The starting design is an 85-residue helical minibinder that sits against a helical face of its target, the serine/threonine-protein kinase RsbW from Nesterenkonia. Every structure and binding outcome here comes from prediction, and none has been measured.

Target sequence: MTADGGSRVTLTGAAELDFVDRVLAALDELFEAAGDLTEEDRTFFSLAVSEIITNIVTHSTCVGDAGVTVTADLTVDDGALSARFQDDAVPVTIDLRGAALPEELAESGRGLAIAKMALDQLSHEVNNGHIWTLVRRRR

Starting binder: PSRIERIARRMYRRYGHATPGATEEDYERAFRILVERARERRAQTPRDLYHVVQEVAEEYGEEFPKLQGRRAALVFLMMLMNYFL

Folding the sequences together gives this model.
């Protein structure tokens, strides 16, 4: 749904692997609608999105017995690619400063460090669940 | 298990559903080729590794018919970045 010279889509679903596929498919549709993104920007932003949303669906703990719901807001505009993920899971504070690249981190645990390398901004906050904000400036 | 085997196994568990028909062995075999090529190219940056994935996909597409397309390329780029960076 385009507003002000950019494209945006919002998805909501249960925190499951199927939702990851839906988010990545929606992102591909946004890339096609924009039509002027470099393949490198598309690839690195998709990589970061994939890692963050997969972490949410695999590591989230529901507050009650209803499961975790995730909302994904995806935006492409002239200057940047952006995503915002909001969930209603049990809050967990994550230290993004410690997402280092050296081998002493377990290979399976380096996903946040890898996502940071693909982004210009990655932030996380607790707000009745979590809010993740991802930004890659267009190259 | 080797570092290549551990990364391939983890990524197969996380993303195997997106590459129907591919096996854990396919992931390991393709990843070994990618690691060797990255070393040959002296890849040092995420952009270098992105180009390695593209090069190998072009060259080895017929050998790995179940590992084609954007989703596979993303997974293997993540695997290379995990390994080298």

The binder's fourth helix lays Leu74, Leu77, Met78 and Met81 across a largely nonpolar stretch that includes target Phe44, Leu47, Ile114 and Met117, while its Arg70 and Arg71 pair with acidic side chains. The third helix brings Pro46 and Tyr50 against target Phe44, and the first reaches the area around target Thr54 with Arg14 and Tyr15. Each candidate mutates the working design, meaning the best binder so far, and is compared with it.

Mutating arginine 14 to histidine is predicted to impair binding. The arginine forms a salt bridge with target Glu51, a hydrogen bond with Asn55 and a packing contact with Thr54. Histidine only grazes target Leu17, Thr54 and Thr58, probably because it is too short and too rarely charged to do the same job.

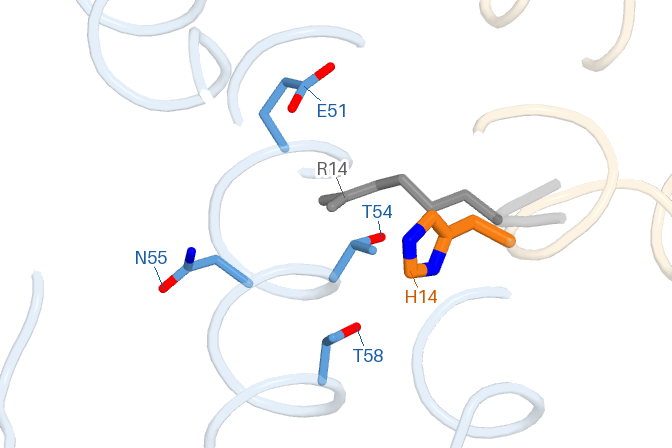
Arginine 14 to histidine, with the old side chain in gray, the new one in orange, and target Glu51, Thr54, Asn55 and Thr58 in blue. Throughout, dashed lines are the polar contacts of just the one model drawn; the description keeps to bonds found in a majority of the models.

Isoleucine 7 to asparagine together with arginine 70 to tyrosine leaves predicted binding about the same. Position 7 loses a faint contact with target Glu107. The tyrosine gives up salt bridges to target Asp28 and Glu39, but hydrogen bonds to Ser46 and the Arg42 backbone. It also removes a positive charge near target Arg42, so gains and losses may cancel.

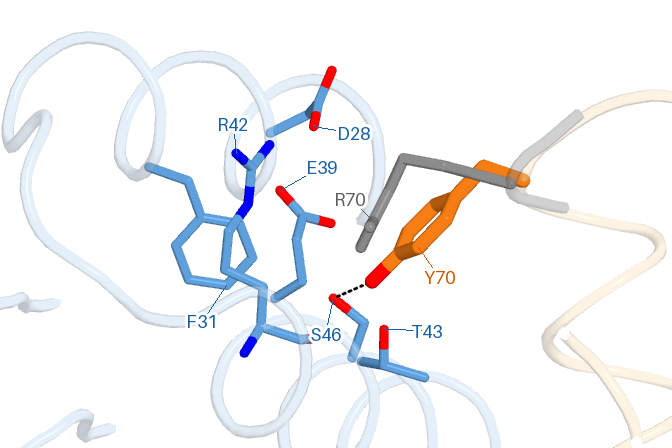
Arginine 70 to tyrosine, with target Asp28, Glu39, Arg42 and Ser46.

Proline 46 to aspartate is predicted to impair binding. Proline rests against target Phe44 and Met117, whereas aspartate finds no lasting partner, and neighbouring binder Arg47 loses its salt bridge to target Glu40. A carboxylate is likely a poor match for this nonpolar spot.

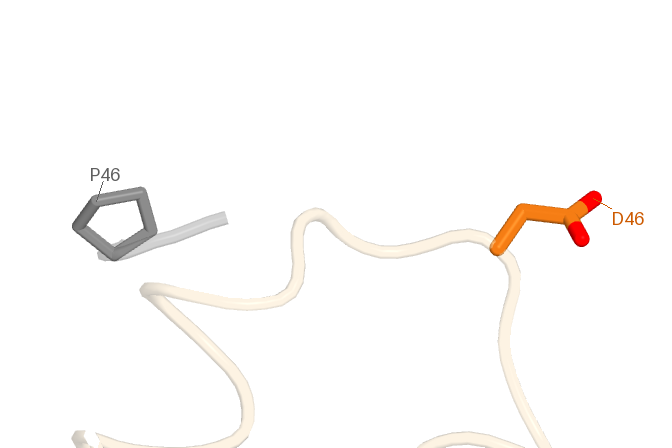
Proline 46 to aspartate, with the old binder laid onto the new pose and no target residue near enough to draw.

With isoleucine 7 to valine, predicted binding is essentially unchanged. The shorter side chain loses only a glancing contact with target Glu107. The starting sequence remains the working design.

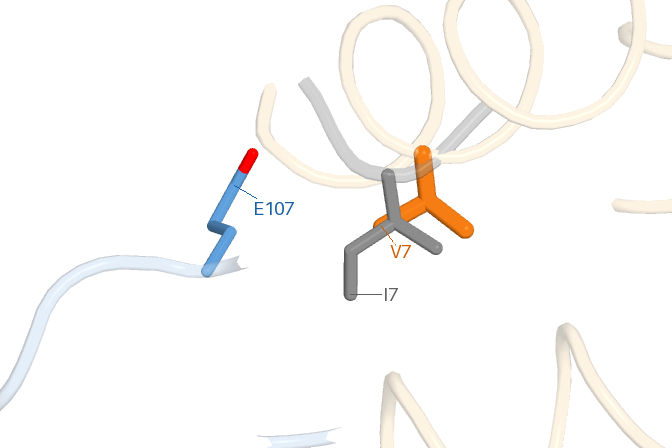
Isoleucine 7 to valine, near target Glu107.

The candidate combining arginine 3 to glutamate and leucine 74 to glutamine is predicted to improve binding. Position 3 no longer holds a positive charge near target Arg110, which plausibly relieves repulsion. Glutamine keeps the leucine's packing against target Ser46 and Leu47, though not Thr43, and puts an amide into a partly polar area. Elsewhere, binder Met81 gains a backbone hydrogen bond with target Arg110, and binder Arg71 loses its salt bridge to target Asp21. Neither mutation can be credited alone, and both enter the working design.

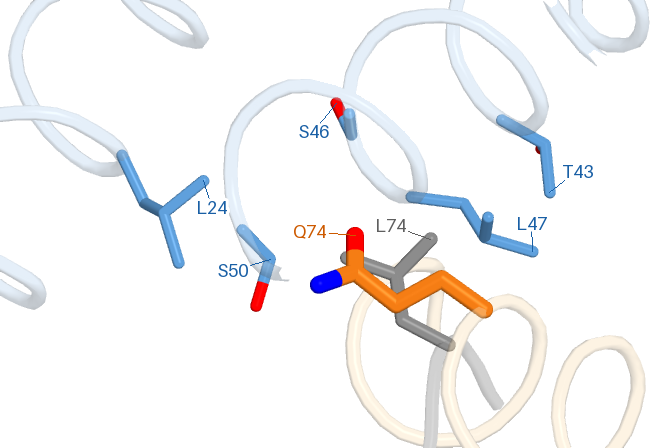
Leucine 74 to glutamine, among target Leu24, Thr43, Ser46, Leu47 and Ser50.

Leucine 77 to lysine plus leucine 85 to phenylalanine is predicted to impair binding severely. Binder Leu77 had covered target Phe44 and Leu47, and binder Leu85 had lain against target Met117. This candidate cannot be placed reliably on the target, so its contacts are unknown. Burying a lysine charge is a plausible cause, although the pair does not isolate it.

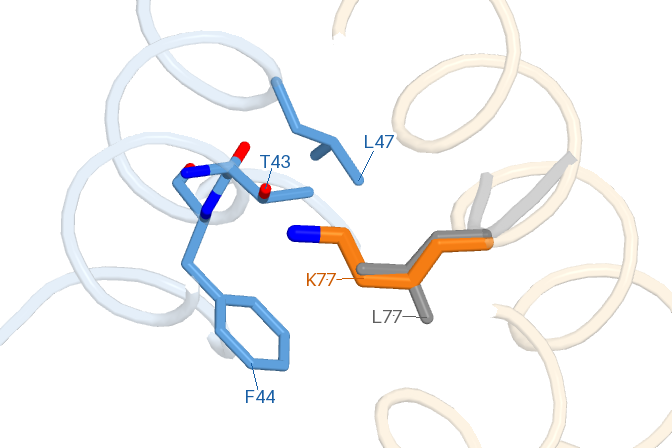
Leucine 77 to lysine, laid onto the earlier design's pose beside target Thr43, Phe44 and Leu47.

Changing arginine 10 to tyrosine is predicted to impair binding. Contact shifts from target Glu107 to Ser108, whose backbone hydrogen bonds with the tyrosine. Meanwhile binder Met78 loses contact with target Ile114, and binder Met81 loses its backbone hydrogen bond with target Arg110, so the ring may unsettle the fourth helix's fit.

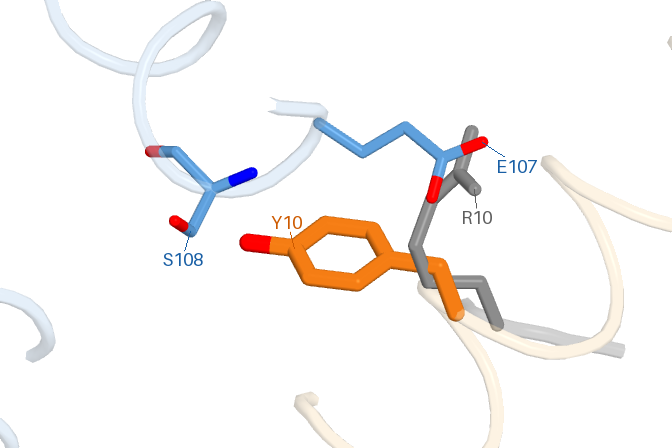
Arginine 10 to tyrosine, beside target Glu107 and Ser108.

Together, tyrosine 50 to leucine and leucine 85 to valine are predicted to impair binding greatly. Leucine still meets target Glu40, Thr43 and Phe44, but cannot make the tyrosine's hydrogen bond to the Glu40 backbone. Valine keeps the contacts of position 85. Binder Arg70, Met81 and Asn82 also lose interactions, which suggests a wider loosening that cannot be assigned to either mutation alone.

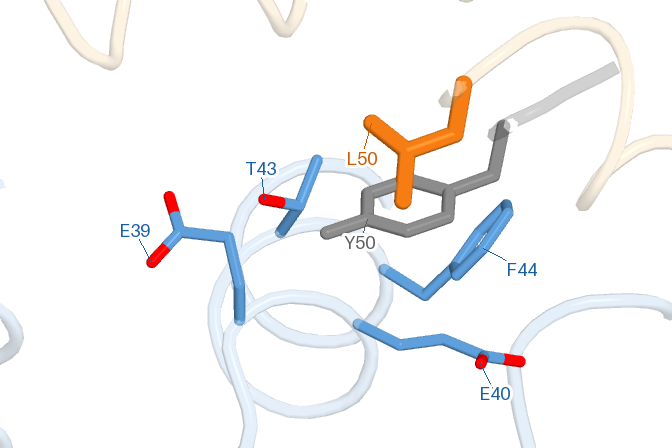
Tyrosine 50 to leucine, with target Glu39, Glu40, Thr43 and Phe44.

Alanine 18 to leucine is predicted to improve binding. Alanine has no consistent contact, while leucine reaches target Leu24, and binder Tyr15 gains hydrogen bonds to the backbone of target Ser50 and Glu51. The larger side chain probably buries more nonpolar surface and helps seat the first helix. This mutation joins the working design.

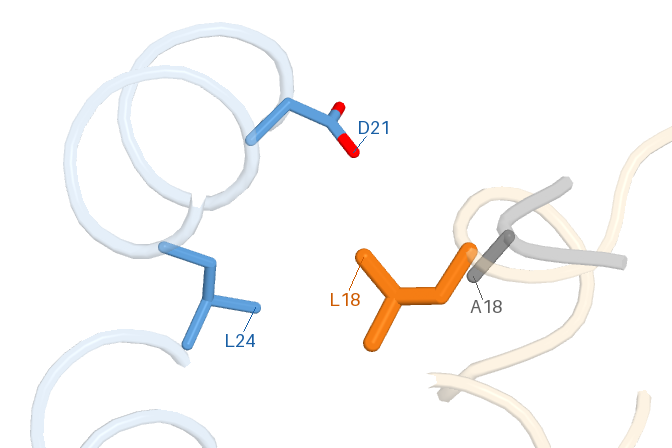
Alanine 18 to leucine, near target Asp21 and Leu24.

Arginine 71 to threonine with leucine 85 to phenylalanine makes little difference to predicted binding. Threonine loses the arginine's contacts with target Leu24 and its salt bridge to Asp28, while phenylalanine stays against target Met117. Binder Leu18 spreads onto target Val20 and Asp21, perhaps compensating. Tolerance of phenylalanine here also points toward lysine 77 as the earlier problem.

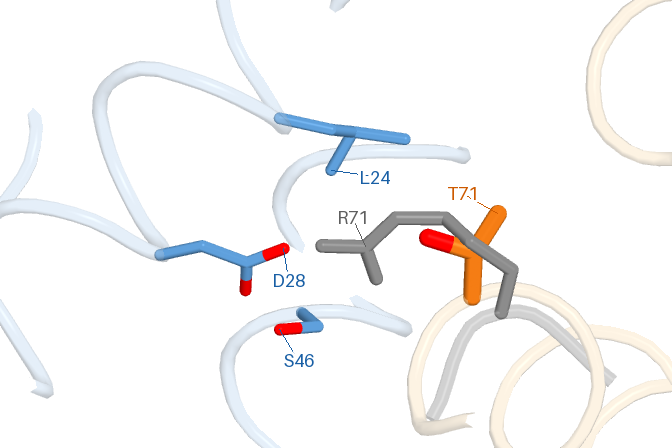
Arginine 71 to threonine, with target Leu24, Asp28 and Ser46.

Predicted binding holds steady when glutamine 44 to glutamate is paired with glutamine 54 to methionine. Neither glutamine engages the target consistently, nor does the glutamate, and the methionine merely brushes target Glu39.

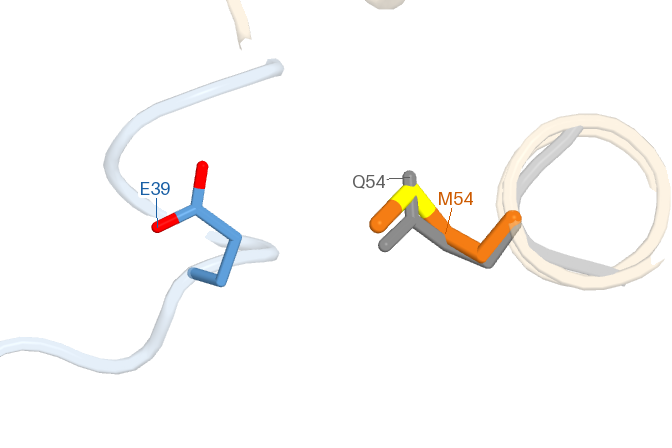
Glutamine 54 to methionine, near target Glu39.

Asparagine 82 to glutamate has no clear effect on predicted binding. Both side chains lie against target Ile114. The glutamate adds a backbone hydrogen bond with target Arg110, but the candidate does not displace the working design.

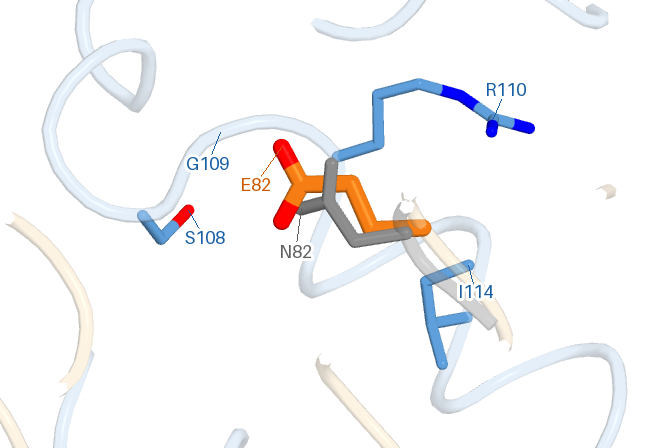
Asparagine 82 to glutamate, with target Ser108, Gly109, Arg110 and Ile114.

For arginine 70 to glutamate plus methionine 78 to leucine, binding is predicted to stay level. Leucine preserves the methionine's packing against target Leu47, Glu51 and Ile114. Glutamate loses the salt bridges to target Asp28 and Glu39 and puts a negative charge near Asp28. That looks costly, and despite new hydrogen bonds elsewhere, the contacts do not readily explain the tolerance.

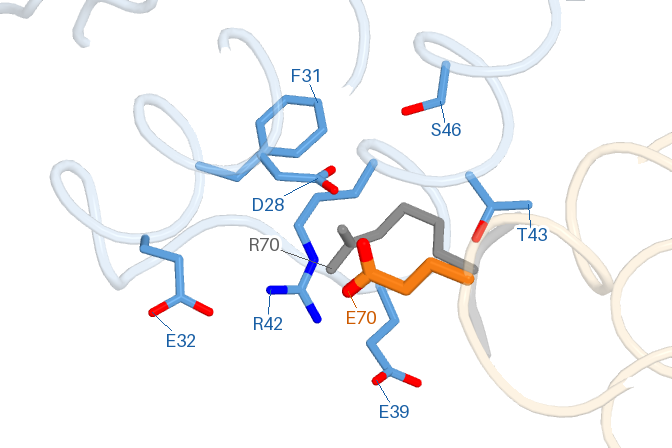
Arginine 70 to glutamate, with target Asp28, Phe31, Glu39 and Arg42.

Glutamine 74 to serine alongside leucine 85 to phenylalanine is predicted to bind about as well as the working design. Serine still touches target Ser46 and Leu47, and trades a hydrogen bond to target Ser50 for one to the Thr43 backbone. Phenylalanine again keeps the contact with target Met117.

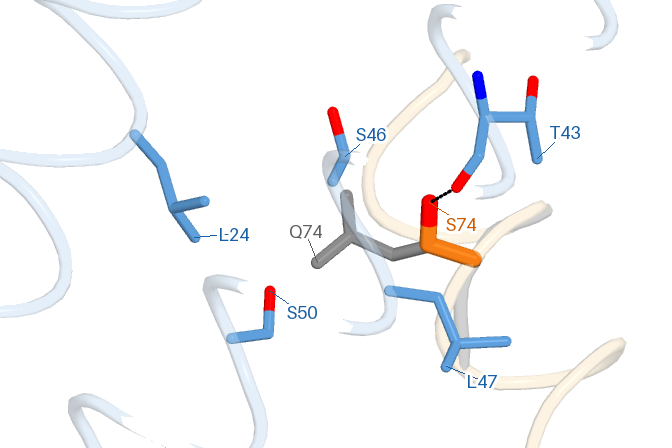
Glutamine 74 to serine, among target Thr43, Ser46, Leu47 and Ser50.

Leucine 77 to threonine is predicted neither to improve nor to impair binding. Threonine maintains the packing against target Phe44 and Leu47. Being uncharged and carrying a methyl group, it presumably suits this patch in a way lysine would not.

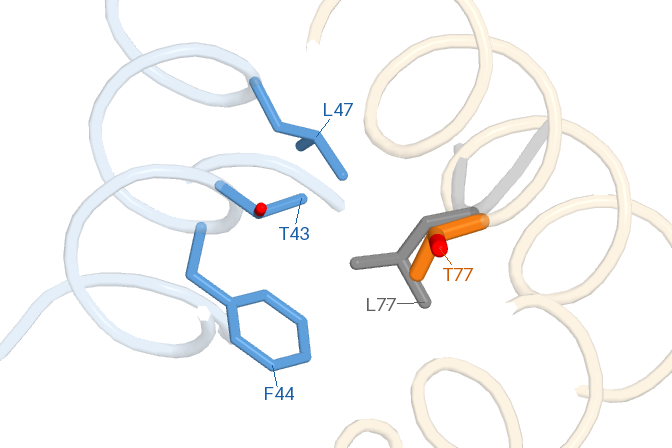
Leucine 77 to threonine, beside target Thr43, Phe44 and Leu47.

Methionine 81 to isoleucine leaves predicted binding where it was. Either residue covers target Ile114 and Met117, suggesting that nonpolar character matters more here than exact shape.

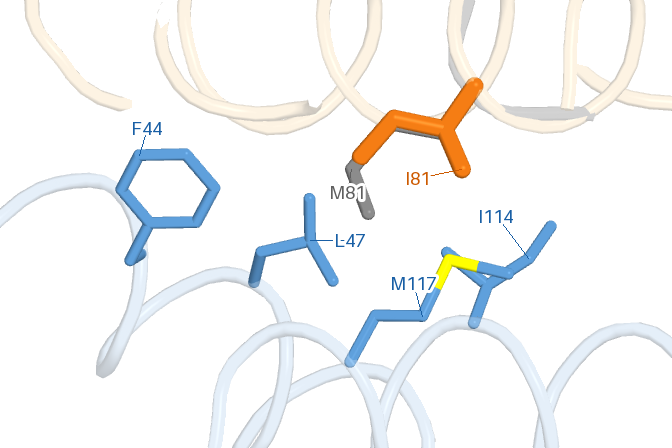
Methionine 81 to isoleucine, with target Phe44, Leu47, Ile114 and Met117.

On changing asparagine 82 to aspartate, predicted binding hardly moves. Aspartate stays against target Ile114 and adds both a salt bridge and a backbone hydrogen bond with target Arg110. The cost of stripping water from the charges may offset their attraction.

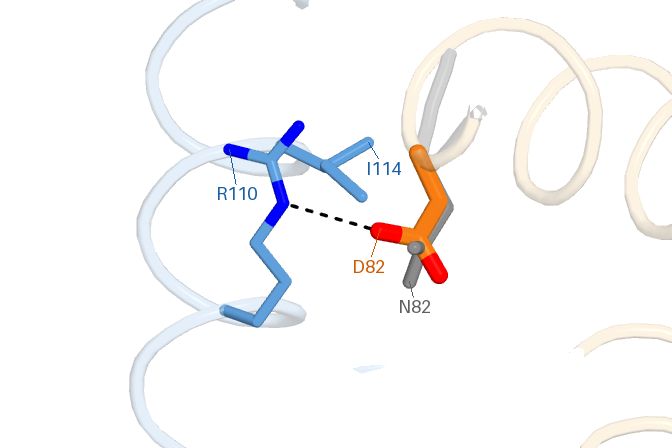
Asparagine 82 to aspartate, beside target Arg110 and Ile114.

Arginine 47 to lysine combined with leucine 85 to tyrosine is neutral for predicted binding. Lysine still leans on target Glu40 but loses the salt bridge. Tyrosine keeps contact with target Met117 and drops a backbone hydrogen bond with target Arg110, while binder Asn82 picks one up, possibly in compensation.

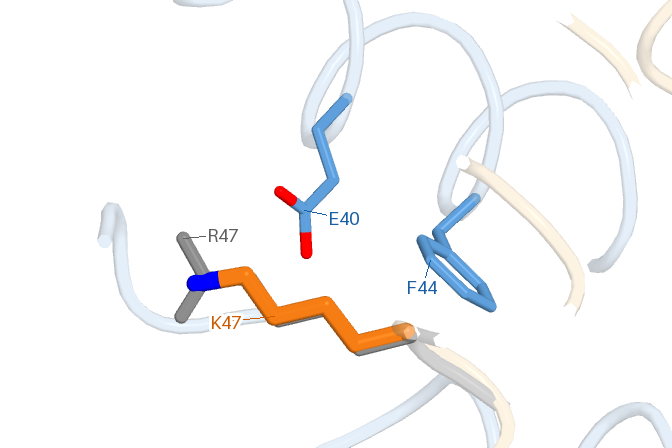
Arginine 47 to lysine, near target Glu40 and Phe44.

Leucine 18 to isoleucine gives much the same predicted binding. Both isomers reach target Leu24, which fits the idea that this position benefits from more nonpolar bulk than alanine offers. The working design keeps leucine.

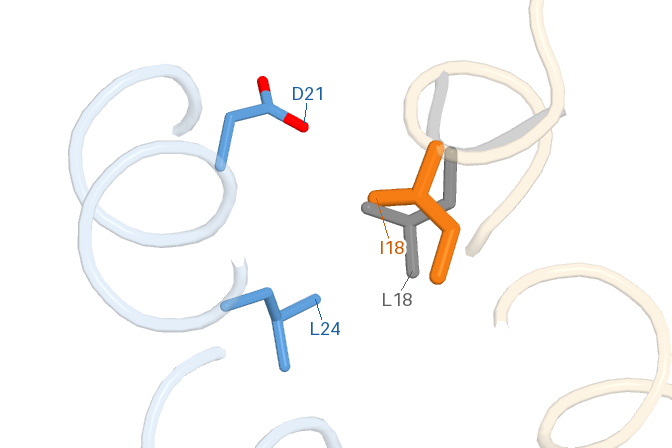
Leucine 18 to isoleucine, near target Asp21 and Leu24.

The best design overall carries arginine 3 to glutamate, alanine 18 to leucine and leucine 74 to glutamine. Together they are predicted to improve binding greatly over the start, and the interface is modelled with confidence.

Final binder: PSEIERIARRMYRRYGHLTPGATEEDYERAFRILVERARERRAQTPRDLYHVVQEVAEEYGEEFPKLQGRRAAQVFLMMLMNYFL

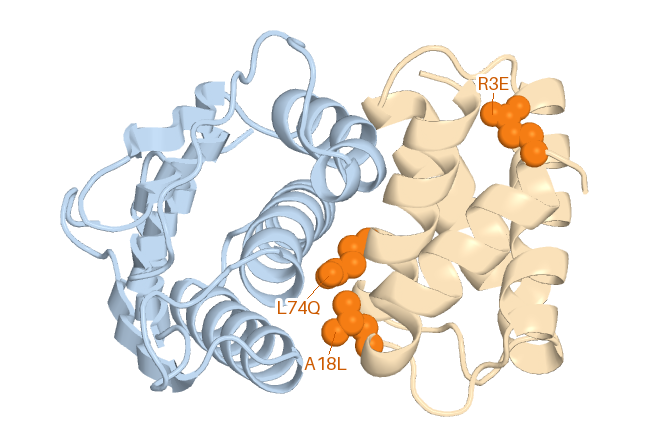
The whole final complex, with the target in pale blue, the binder in pale orange and the side chains that differ from the start as orange spheres.

Against this target, the predictions favor an uncharged, mostly nonpolar centre, with binder positions 46, 77, 78, 81 and 85 covering target Phe44, Leu47, Ile114 and Met117. There is some freedom in shape, since threonine at 77, leucine at 78, isoleucine at 81 and aromatics at 85 all appear in candidates with unchanged predicted binding. Around that centre, they favor leucine or isoleucine at binder position 18 to reach target Leu24, and arginine at 14 for target Glu51 and Asn55, with binder Tyr15 hydrogen bonding alongside. On the less direct evidence of paired mutations, they also favor tyrosine at 50, a neutral polar residue at 74, and glutamate over arginine at 3, near target Arg110.

The changes to avoid in the binder are aspartate at 46, histidine at 14, tyrosine at 10, the combination of leucine at 50 with valine at 85, and probably a buried charge at 77. Salt bridges from binder positions 47, 70, 71 and 82 come and go with little predicted effect, so the predictions favor securing the nonpolar contacts and the polar network around binder Arg14 before adding more charge pairs.